The target is a phosphoesterase from an Acidobacteriota bacterium.

Target sequence: MLIGVLSDSHGRLEPLAEAAEVFSSRGVHTLIHCGDITTPEVVEALGNFEVHWVFGNCDWDEDPLRAAMSRHGHTCHGVRGELDVVGRRLGFTHGHRYELFQTMVTSGEYDVVFHGHTHIRRDEVEHGTRVICPGALHHAEPPGCLVLTVPELKAEWVDLVG

Starting nanobody, numbered sequentially along the chain: QVQLVESGGGLVQTGGSLRLSCAASGRTSTIMTMGWFRQAPGKEREFVSSIRWYTGRTFYANSVKGRFTISRDNAKNTVYLQMNSLKAEDTAVYYCAATPAVLLRPSPPEKYNYWGQGTQVTVSS

Co-folded model of the target and the binder:
Amino acid sequence: MLIGVLSDSHGRLEPLAEAAEVFSSRGVHTLIHCGDITTPEVVEALGNFEVHWVFGNCDWDEDPLRAAMSRHGHTCHGVRGELDVVGRRLGFTHGHRYELFQTMVTSGEYDVVFHGHTHIRRDEVEHGTRVICPGALHHAEPPGCLVLTVPELKAEWVDLVG
Amino acid sequence: QVQLVESGGGLVQTGGSLRLSCAASGRTSTIMTMGWFRQAPGKEREFVSSIRWYTGRTFYANSVKGRFTISRDNAKNTVYLQMNSLKAEDTAVYYCAATPAVLLRPSPPEKYNYWGQGTQVTVSS
């Protein structure tokens, strides 16, 4: 099963459209967005995917975001997201709430914890838990996203040209 | 709010060509997909062609592949449908449509949020 992972869209529709094209062309339907969505237009653009969202530090006006998510049947996880996919336990959060992030990483509950916020790609083991950041769609060199193969947990970053 | 205005319809003989235009105005930066549909009398509105706004990827109904071409002019916020080798069965009202969503495949009318008023295309033998 393929899962798309992206983060830190910050309302930037052009790189978002490019990420959506990558996911579509690879047969990815289920997405995890790790926050800093900023505008409901980001949610609208991904309306035909099955999307799981968390909020980041730039998502302080949540009402229009939640409304768009609900209209498309997307799942809003608040500040902490969890998925069980083919027996793999995936945690995700934005990462700006350091105590929450540390709680997730040290819990032993997840095979992988995804985060955003740093705009920097990451694939490391922290406190015995694999931690992955897909990078960002905005203020990243390069902007990018991630395709995850489950249950193998094989991660492939994709550079976006813009 | 997005407004769409079609033009370029008319009467043409079998084997002829027409070019339809659809000008978008308003909050056009939010458009992710634009398309063309058509409706013959007594029939349902059917998909003709679509284009993803930012990437330029195109889709066509099987009935028009090789004869019709969708394109866009970003500077004018305009989408075109070049219709060649026209047949009597192409006679319909042609509608331009837009959506703020990336559509993953040829999609039914219900996936589109904004619609033009339509332009008549009549193909005579």

All structures and effects on binding described here came from computer prediction, not from experiments.

The first mutant combined Y54L and P100D. The nanobody's Tyr54, in CDR2, rested against the target's Leu13, Glu14 and Ala17, while Pro100, in CDR3, touched Glu44 and made a backbone hydrogen bond with Ala45. The pair scored far below the starting design, which remained the baseline. No reliable binding pose emerged. Losing the aromatic ring or placing an acid beside Glu44 could each have been responsible.

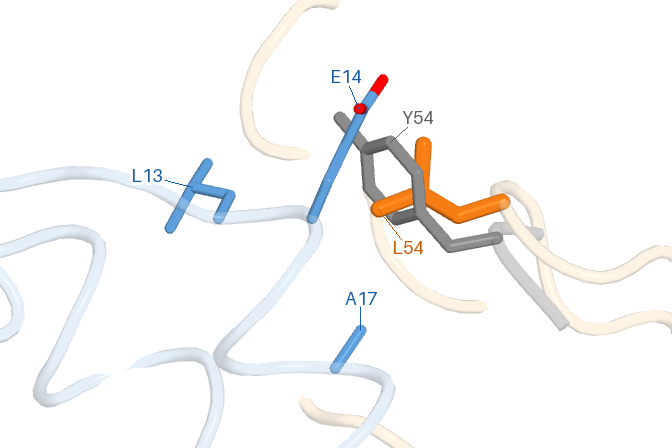
Y54L beside the target's Leu13, Glu14 and Ala17, with the old side chain in gray, the new one in orange and target residues in blue. Throughout, dashed lines are the polar contacts of just the one model drawn; the text counts only contacts that most of the models share.

Next came R57G and P100R, replacing a CDR2 arginine that formed a salt bridge with the target's Glu21 and the proline that lay against Glu44. Together they were predicted to strengthen binding, and both entered the baseline. Arg100 kept the backbone bond to Ala45 and added a salt bridge with Glu44, while Gly57 made no lasting contact. The nanobody's Thr55 gained a hydrogen bond to Glu21, and its Arg52 lost one to Ser24. The new charge pair plausibly helped, though neither swap was tested alone.

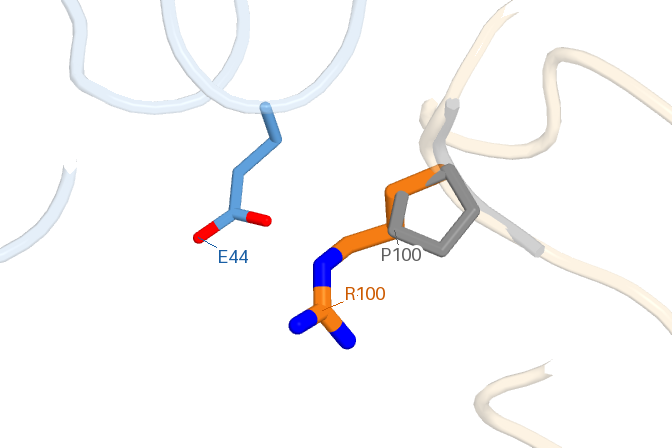
P100R and the target's Glu44.

Y54F removed only the hydroxyl from the tyrosine lying on the target's Leu13, Glu14 and Ala17. Predicted binding was essentially unchanged, so the baseline kept tyrosine. Phenylalanine covered the same residues, although the nanobody's Val102 lost a backbone hydrogen bond to Asn48. The hydroxyl appeared to contribute little.

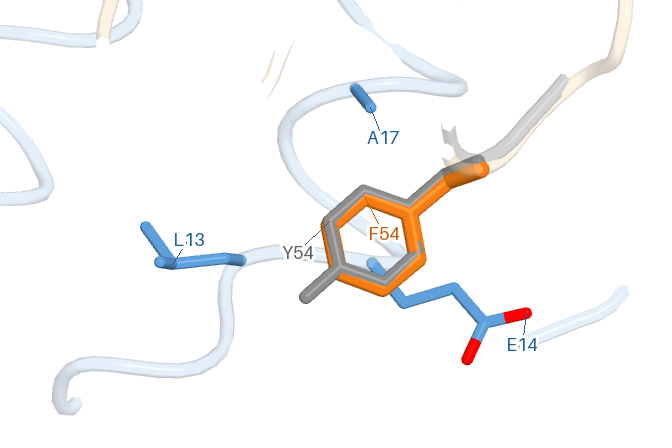
Y54F against the target's Leu13, Glu14 and Ala17.

Y54G took the whole side chain off that same stretch of target helix. This mutant fell far below the baseline and was dropped. The model could no longer place the nanobody with confidence. Read alongside Y54F, this suggested that the ring supplied important packing, though glycine may also have loosened the loop.

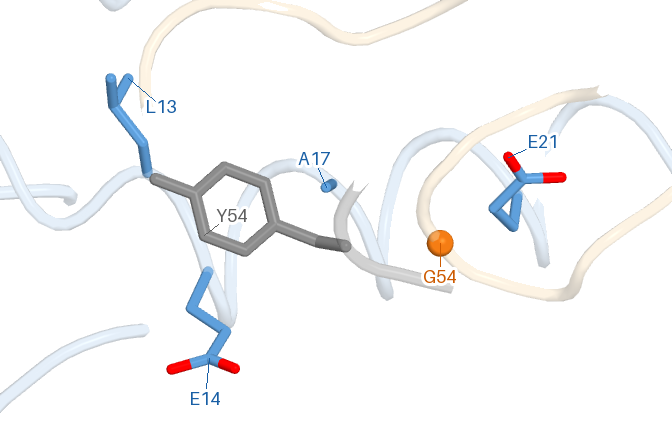
Y54G with the target's Leu13, Glu14, Ala17 and Glu21.

T55I changed the neighboring CDR2 residue, a threonine that touched the target's Ala17, Glu18 and Glu21 and hydrogen-bonded to Glu21. The swap was predicted to weaken binding and was not kept. Isoleucine touched the same residues but could not make the hydrogen bond. A purely nonpolar side chain was probably a poor partner for these glutamates, whose charged ends favor hydrogen-bond donors or water.

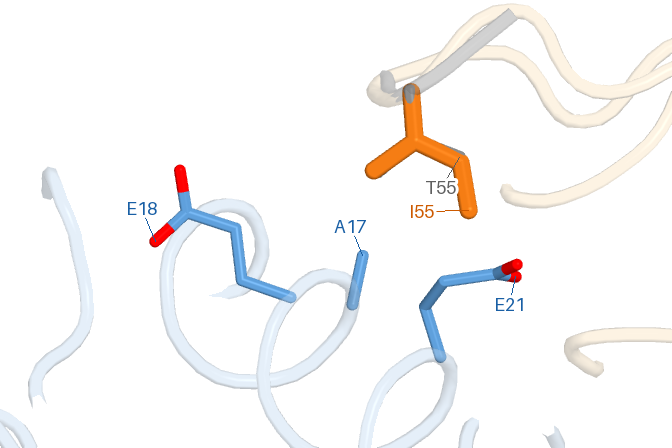
T55I near the target's Ala17, Glu18 and Glu21.

Two CDR3 swaps followed, V102I and K111Q. Val102 sat on the target's Ala17 and Ala20, with backbone hydrogen bonds to Ala45 and Asn48, and Lys111 hydrogen-bonded to Asn48. The mutant scored above the baseline and replaced it. Ile102 kept the backbone bond to Ala45 and now packed against that residue too, though its bond to Asn48 was gone, as was the contact between the nanobody's Met32 and Ala17. Gln111 preserved the lysine's hydrogen bond. Isoleucine may have filled the space among the small alanines better, but the credit could not be divided between the swaps.

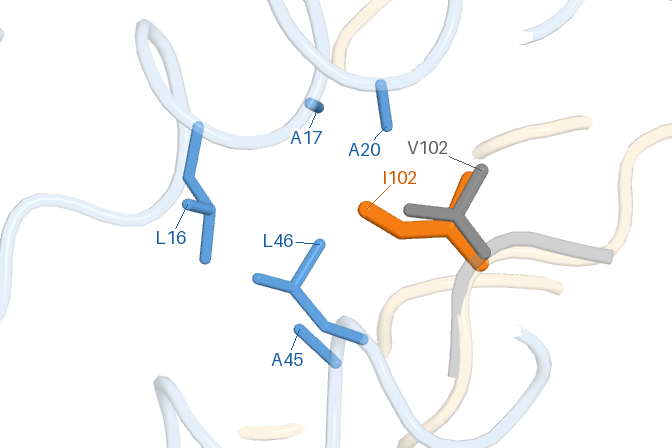
V102I among the target's Leu16, Ala17, Ala20, Ala45 and Leu46.

T55R returned to the threonine that lay on the target's Ala17, Glu18 and Glu21 and donated a hydrogen bond to Glu21. The model predicted stronger binding, and Arg55 joined the baseline. It formed salt bridges with both Glu18 and Glu21 and a hydrogen bond to the backbone of the target's Gly162. Elsewhere, the nanobody's Leu104 gained contact with Ala20. Arginine's long reach and broad, positively charged tip likely let it engage several partners at once.

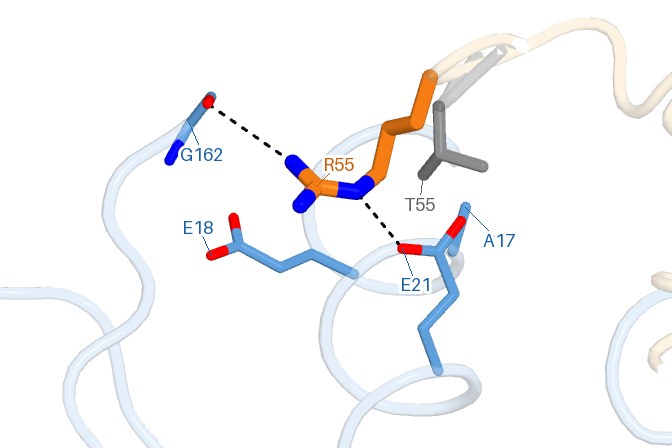
T55R with the target's Ala17, Glu18, Glu21 and Gly162.

R55K exchanged that arginine, bound to the target's Glu18, Glu21 and Gly162, for the other strongly basic residue. The lysine mutant scored far below the baseline, and arginine stayed. Lys55 merely rested on Glu18, without the salt bridges or the bond to Gly162, and the nanobody's Arg52 stopped packing on Glu21. Positive charge alone was apparently insufficient: lysine's compact amino group cannot span acceptors as arginine's flat guanidinium group can.

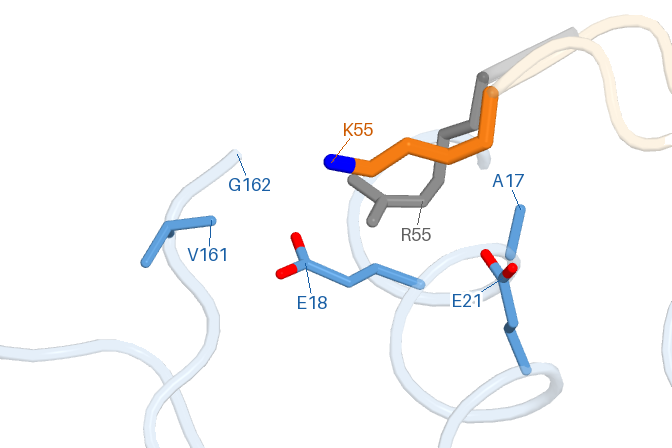
R55K with the target's Ala17, Glu18, Glu21, Val161 and Gly162.

Another mutant paired R27I with Y54N. Arg27, in CDR1, made a salt bridge with the target's Glu41, and Tyr54 still covered Leu13, Glu14 and Ala17. Binding was predicted to weaken sharply, and neither swap was carried forward. There was no trustworthy pose to inspect. Given the Y54G result, losing the ring could have been enough, so the value of Arg27 remained uncertain.

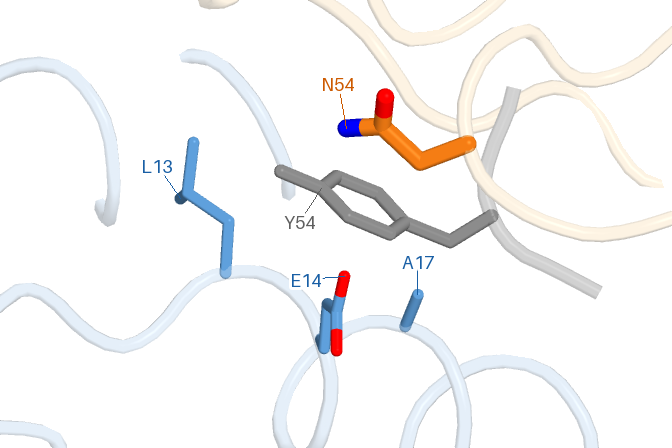
Y54N beside the target's Leu13, Glu14 and Ala17.

A101L enlarged a CDR3 alanine that only grazed the target's Glu44, Ala45 and Asn48. It scored above the baseline and was adopted. Leu101 packed against Gly47 and Asn48 in a target loop, while the nanobody's Arg100 lost its packing on Glu44 but kept the salt bridge. Because glycine has no side chain, Gly47 probably left an exposed patch that leucine could cover and alanine could not reach.

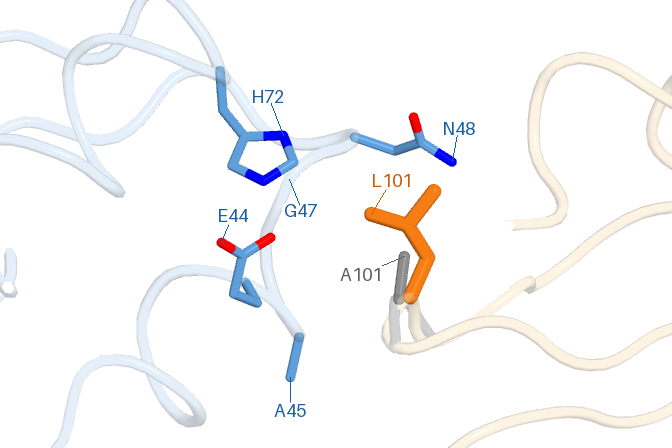
A101L near the target's Glu44, Ala45, Gly47, Asn48 and His72.

L104N and R105N altered adjacent CDR3 residues. Leu104 lay across the target's Ala20, Glu21, Ser24 and Phe49, whereas Arg105 had no consistent contact. A large weakening of binding was predicted, leaving the baseline as it was. Asn104 touched only Ser24, to which it hydrogen-bonded, and Asn105 remained unengaged. The nanobody's Arg55 also lost its hold on Glu21. The likeliest cause was the loss of leucine's nonpolar packing, although a contribution from R105N could not be excluded.

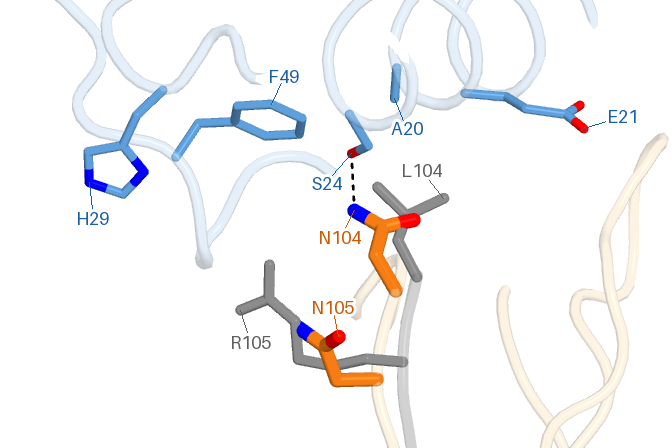
L104N and R105N with the target's Ala20, Glu21, Ser24, His29 and Phe49.

Y54E put an acid in place of the ring that rested on the target's Leu13, Glu14 and Ala17. The result scored far below the baseline and was set aside. Glu54 touched only Glu14, and the nanobody's Arg55 gained a salt bridge with Glu14 while losing its bond to Gly162. The swap probably cost hydrophobic packing and brought like charges together, which the extra salt bridge did not offset.

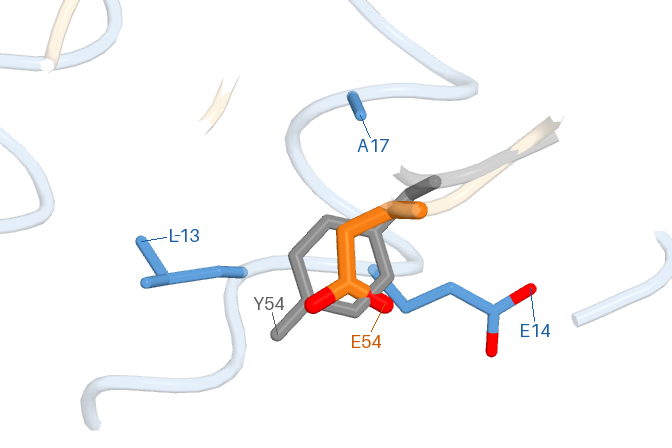
Y54E against the target's Leu13, Glu14 and Ala17.

Q111L replaced the glutamine that hydrogen-bonded to the target's Asn48. This was predicted to weaken binding, so Gln111 was retained. Leucine hardly reached Asn48, and its side chain has no polar group to offer. Since both lysine and glutamine had made the bond, the position seemed to favor a long hydrogen-bonding side chain, charged or not.

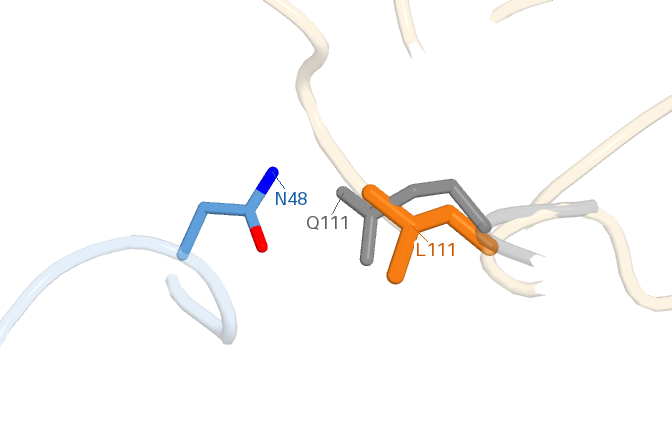
Q111L and the target's Asn48.

R55N substituted a short, neutral amide for the arginine linking the target's Glu18, Glu21 and Gly162. The mutant landed far below the baseline and was discarded. Asn55 managed only a hydrogen bond to Glu21. The changes spread, as the nanobody's Tyr54 lost contact with Leu13 and Glu14, and its Met32 with Ala45. Arginine's network may therefore have helped seat the surrounding residues as well.

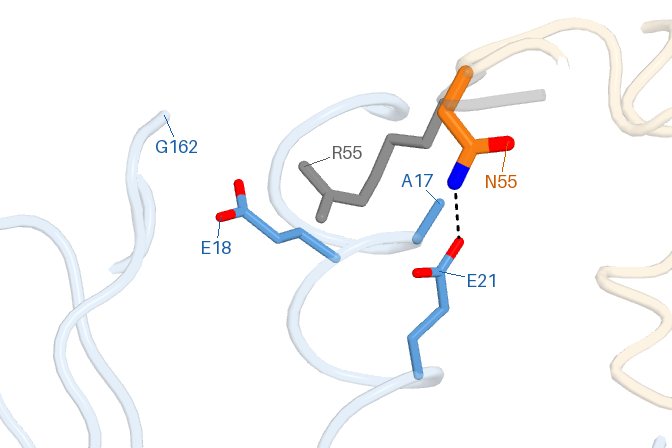
R55N with the target's Ala17, Glu18, Glu21 and Gly162.

M32N and I102P were made together. Met32, in CDR1, touched the target's Leu13 and Ala45, while Ile102 packed against Leu16, Ala17, Ala20 and Ala45 and formed a backbone hydrogen bond with Ala45. Predicted binding weakened greatly, and the baseline stood. The model found no convincing pose. Asparagine is ill suited to a nonpolar patch, and proline both constrains a loop and lacks a backbone NH, so either swap could have done the damage.

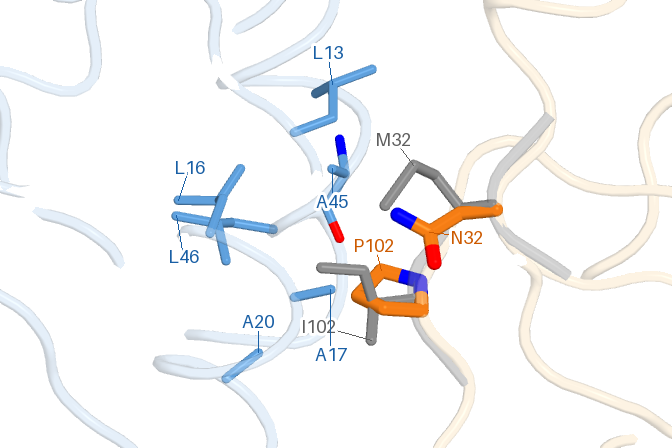
I102P and M32N laid onto the earlier design's pose, with the target's Leu13, Leu16, Ala17, Ala20, Ala45 and Leu46.

T30G removed a CDR1 side chain that leaned on the target's Glu41. The mutant scored about level with the baseline, which kept threonine. Gly30 only brushed Leu13 and Glu41, and the nanobody's Arg100 lost its salt bridge with Glu44. The threonine contact seemed dispensable, but the contacts did not explain why losing the salt bridge cost so little.

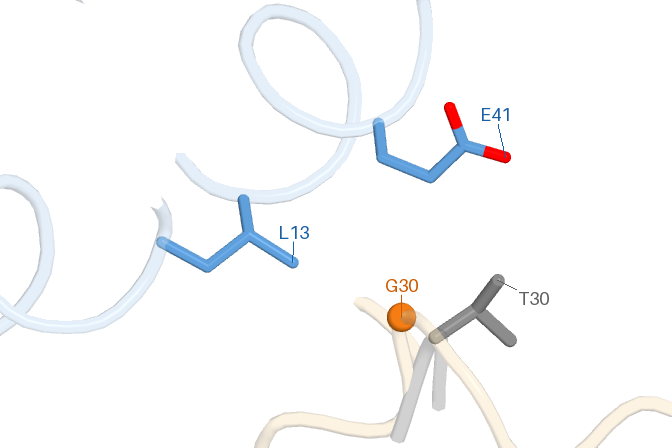
T30G near the target's Leu13 and Glu41.

L101Y introduced an aromatic ring where leucine packed on the target's Gly47 and Asn48. It was predicted to weaken binding substantially, and leucine stayed. Tyr101 touched Gly47 and His72 but no longer Asn48, and in CDR2 Arg55 lost its bond to the target's Gly162. With leucine outscoring both alanine and tyrosine, the site seemed to favor an intermediate size, the bulkier ring perhaps nudging the nanobody out of position.

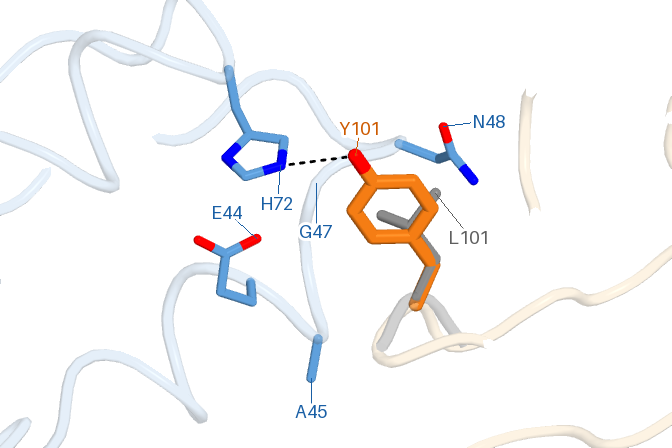
L101Y near the target's Glu44, Ala45, Gly47, Asn48 and His72.

The best design overall carried T55R, R57G, P100R, A101L, V102I and K111Q. It scored far above the starting nanobody, and its interface was predicted with confidence.

Final sequence: QVQLVESGGGLVQTGGSLRLSCAASGRTSTIMTMGWFRQAPGKEREFVSSIRWYRGGTFYANSVKGRFTISRDNAKNTVYLQMNSLKAEDTAVYYCAATRLILLRPSPPEQYNYWGQGTQVTVSS

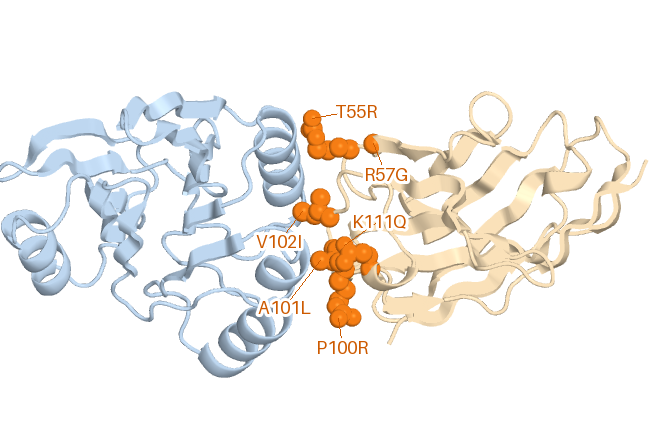
The final complex, with the target in pale blue, the nanobody in pale orange and the side chains that differ from the start as orange spheres.

For this target, the predictions favored well-fitted nonpolar packing bordered by arginines facing glutamates. In CDR2, position 54 needed an aromatic ring, tyrosine or phenylalanine, over the target's Leu13, Glu14 and Ala17. Position 55 favored arginine specifically, reaching Glu18, Glu21 and Gly162. In CDR3, leucine at 101 suited Gly47 and Asn48, and position 111 favored a hydrogen-bonding partner for Asn48.

Evidence for the nanobody's Met32, Ile102 and Leu104 came only from paired swaps, but it supported keeping them hydrophobic and preserving the backbone bond from 102 to the target's Ala45. Arg27, Arg52 and Arg100 met the target's Glu41, Glu21 and Glu44, respectively, although their individual worth was not established. Position 30 tolerated glycine, and the arginine at 57 could be given up alongside P100R.

The predictions argued against glycine or an acid at 54, against isoleucine, asparagine or even lysine at 55, against a ring as bulky as tyrosine at 101, and against a nonpolar residue such as leucine at 111. More tentatively, they disfavored asparagine at 32 or 104, an acid at 100 and proline at 102.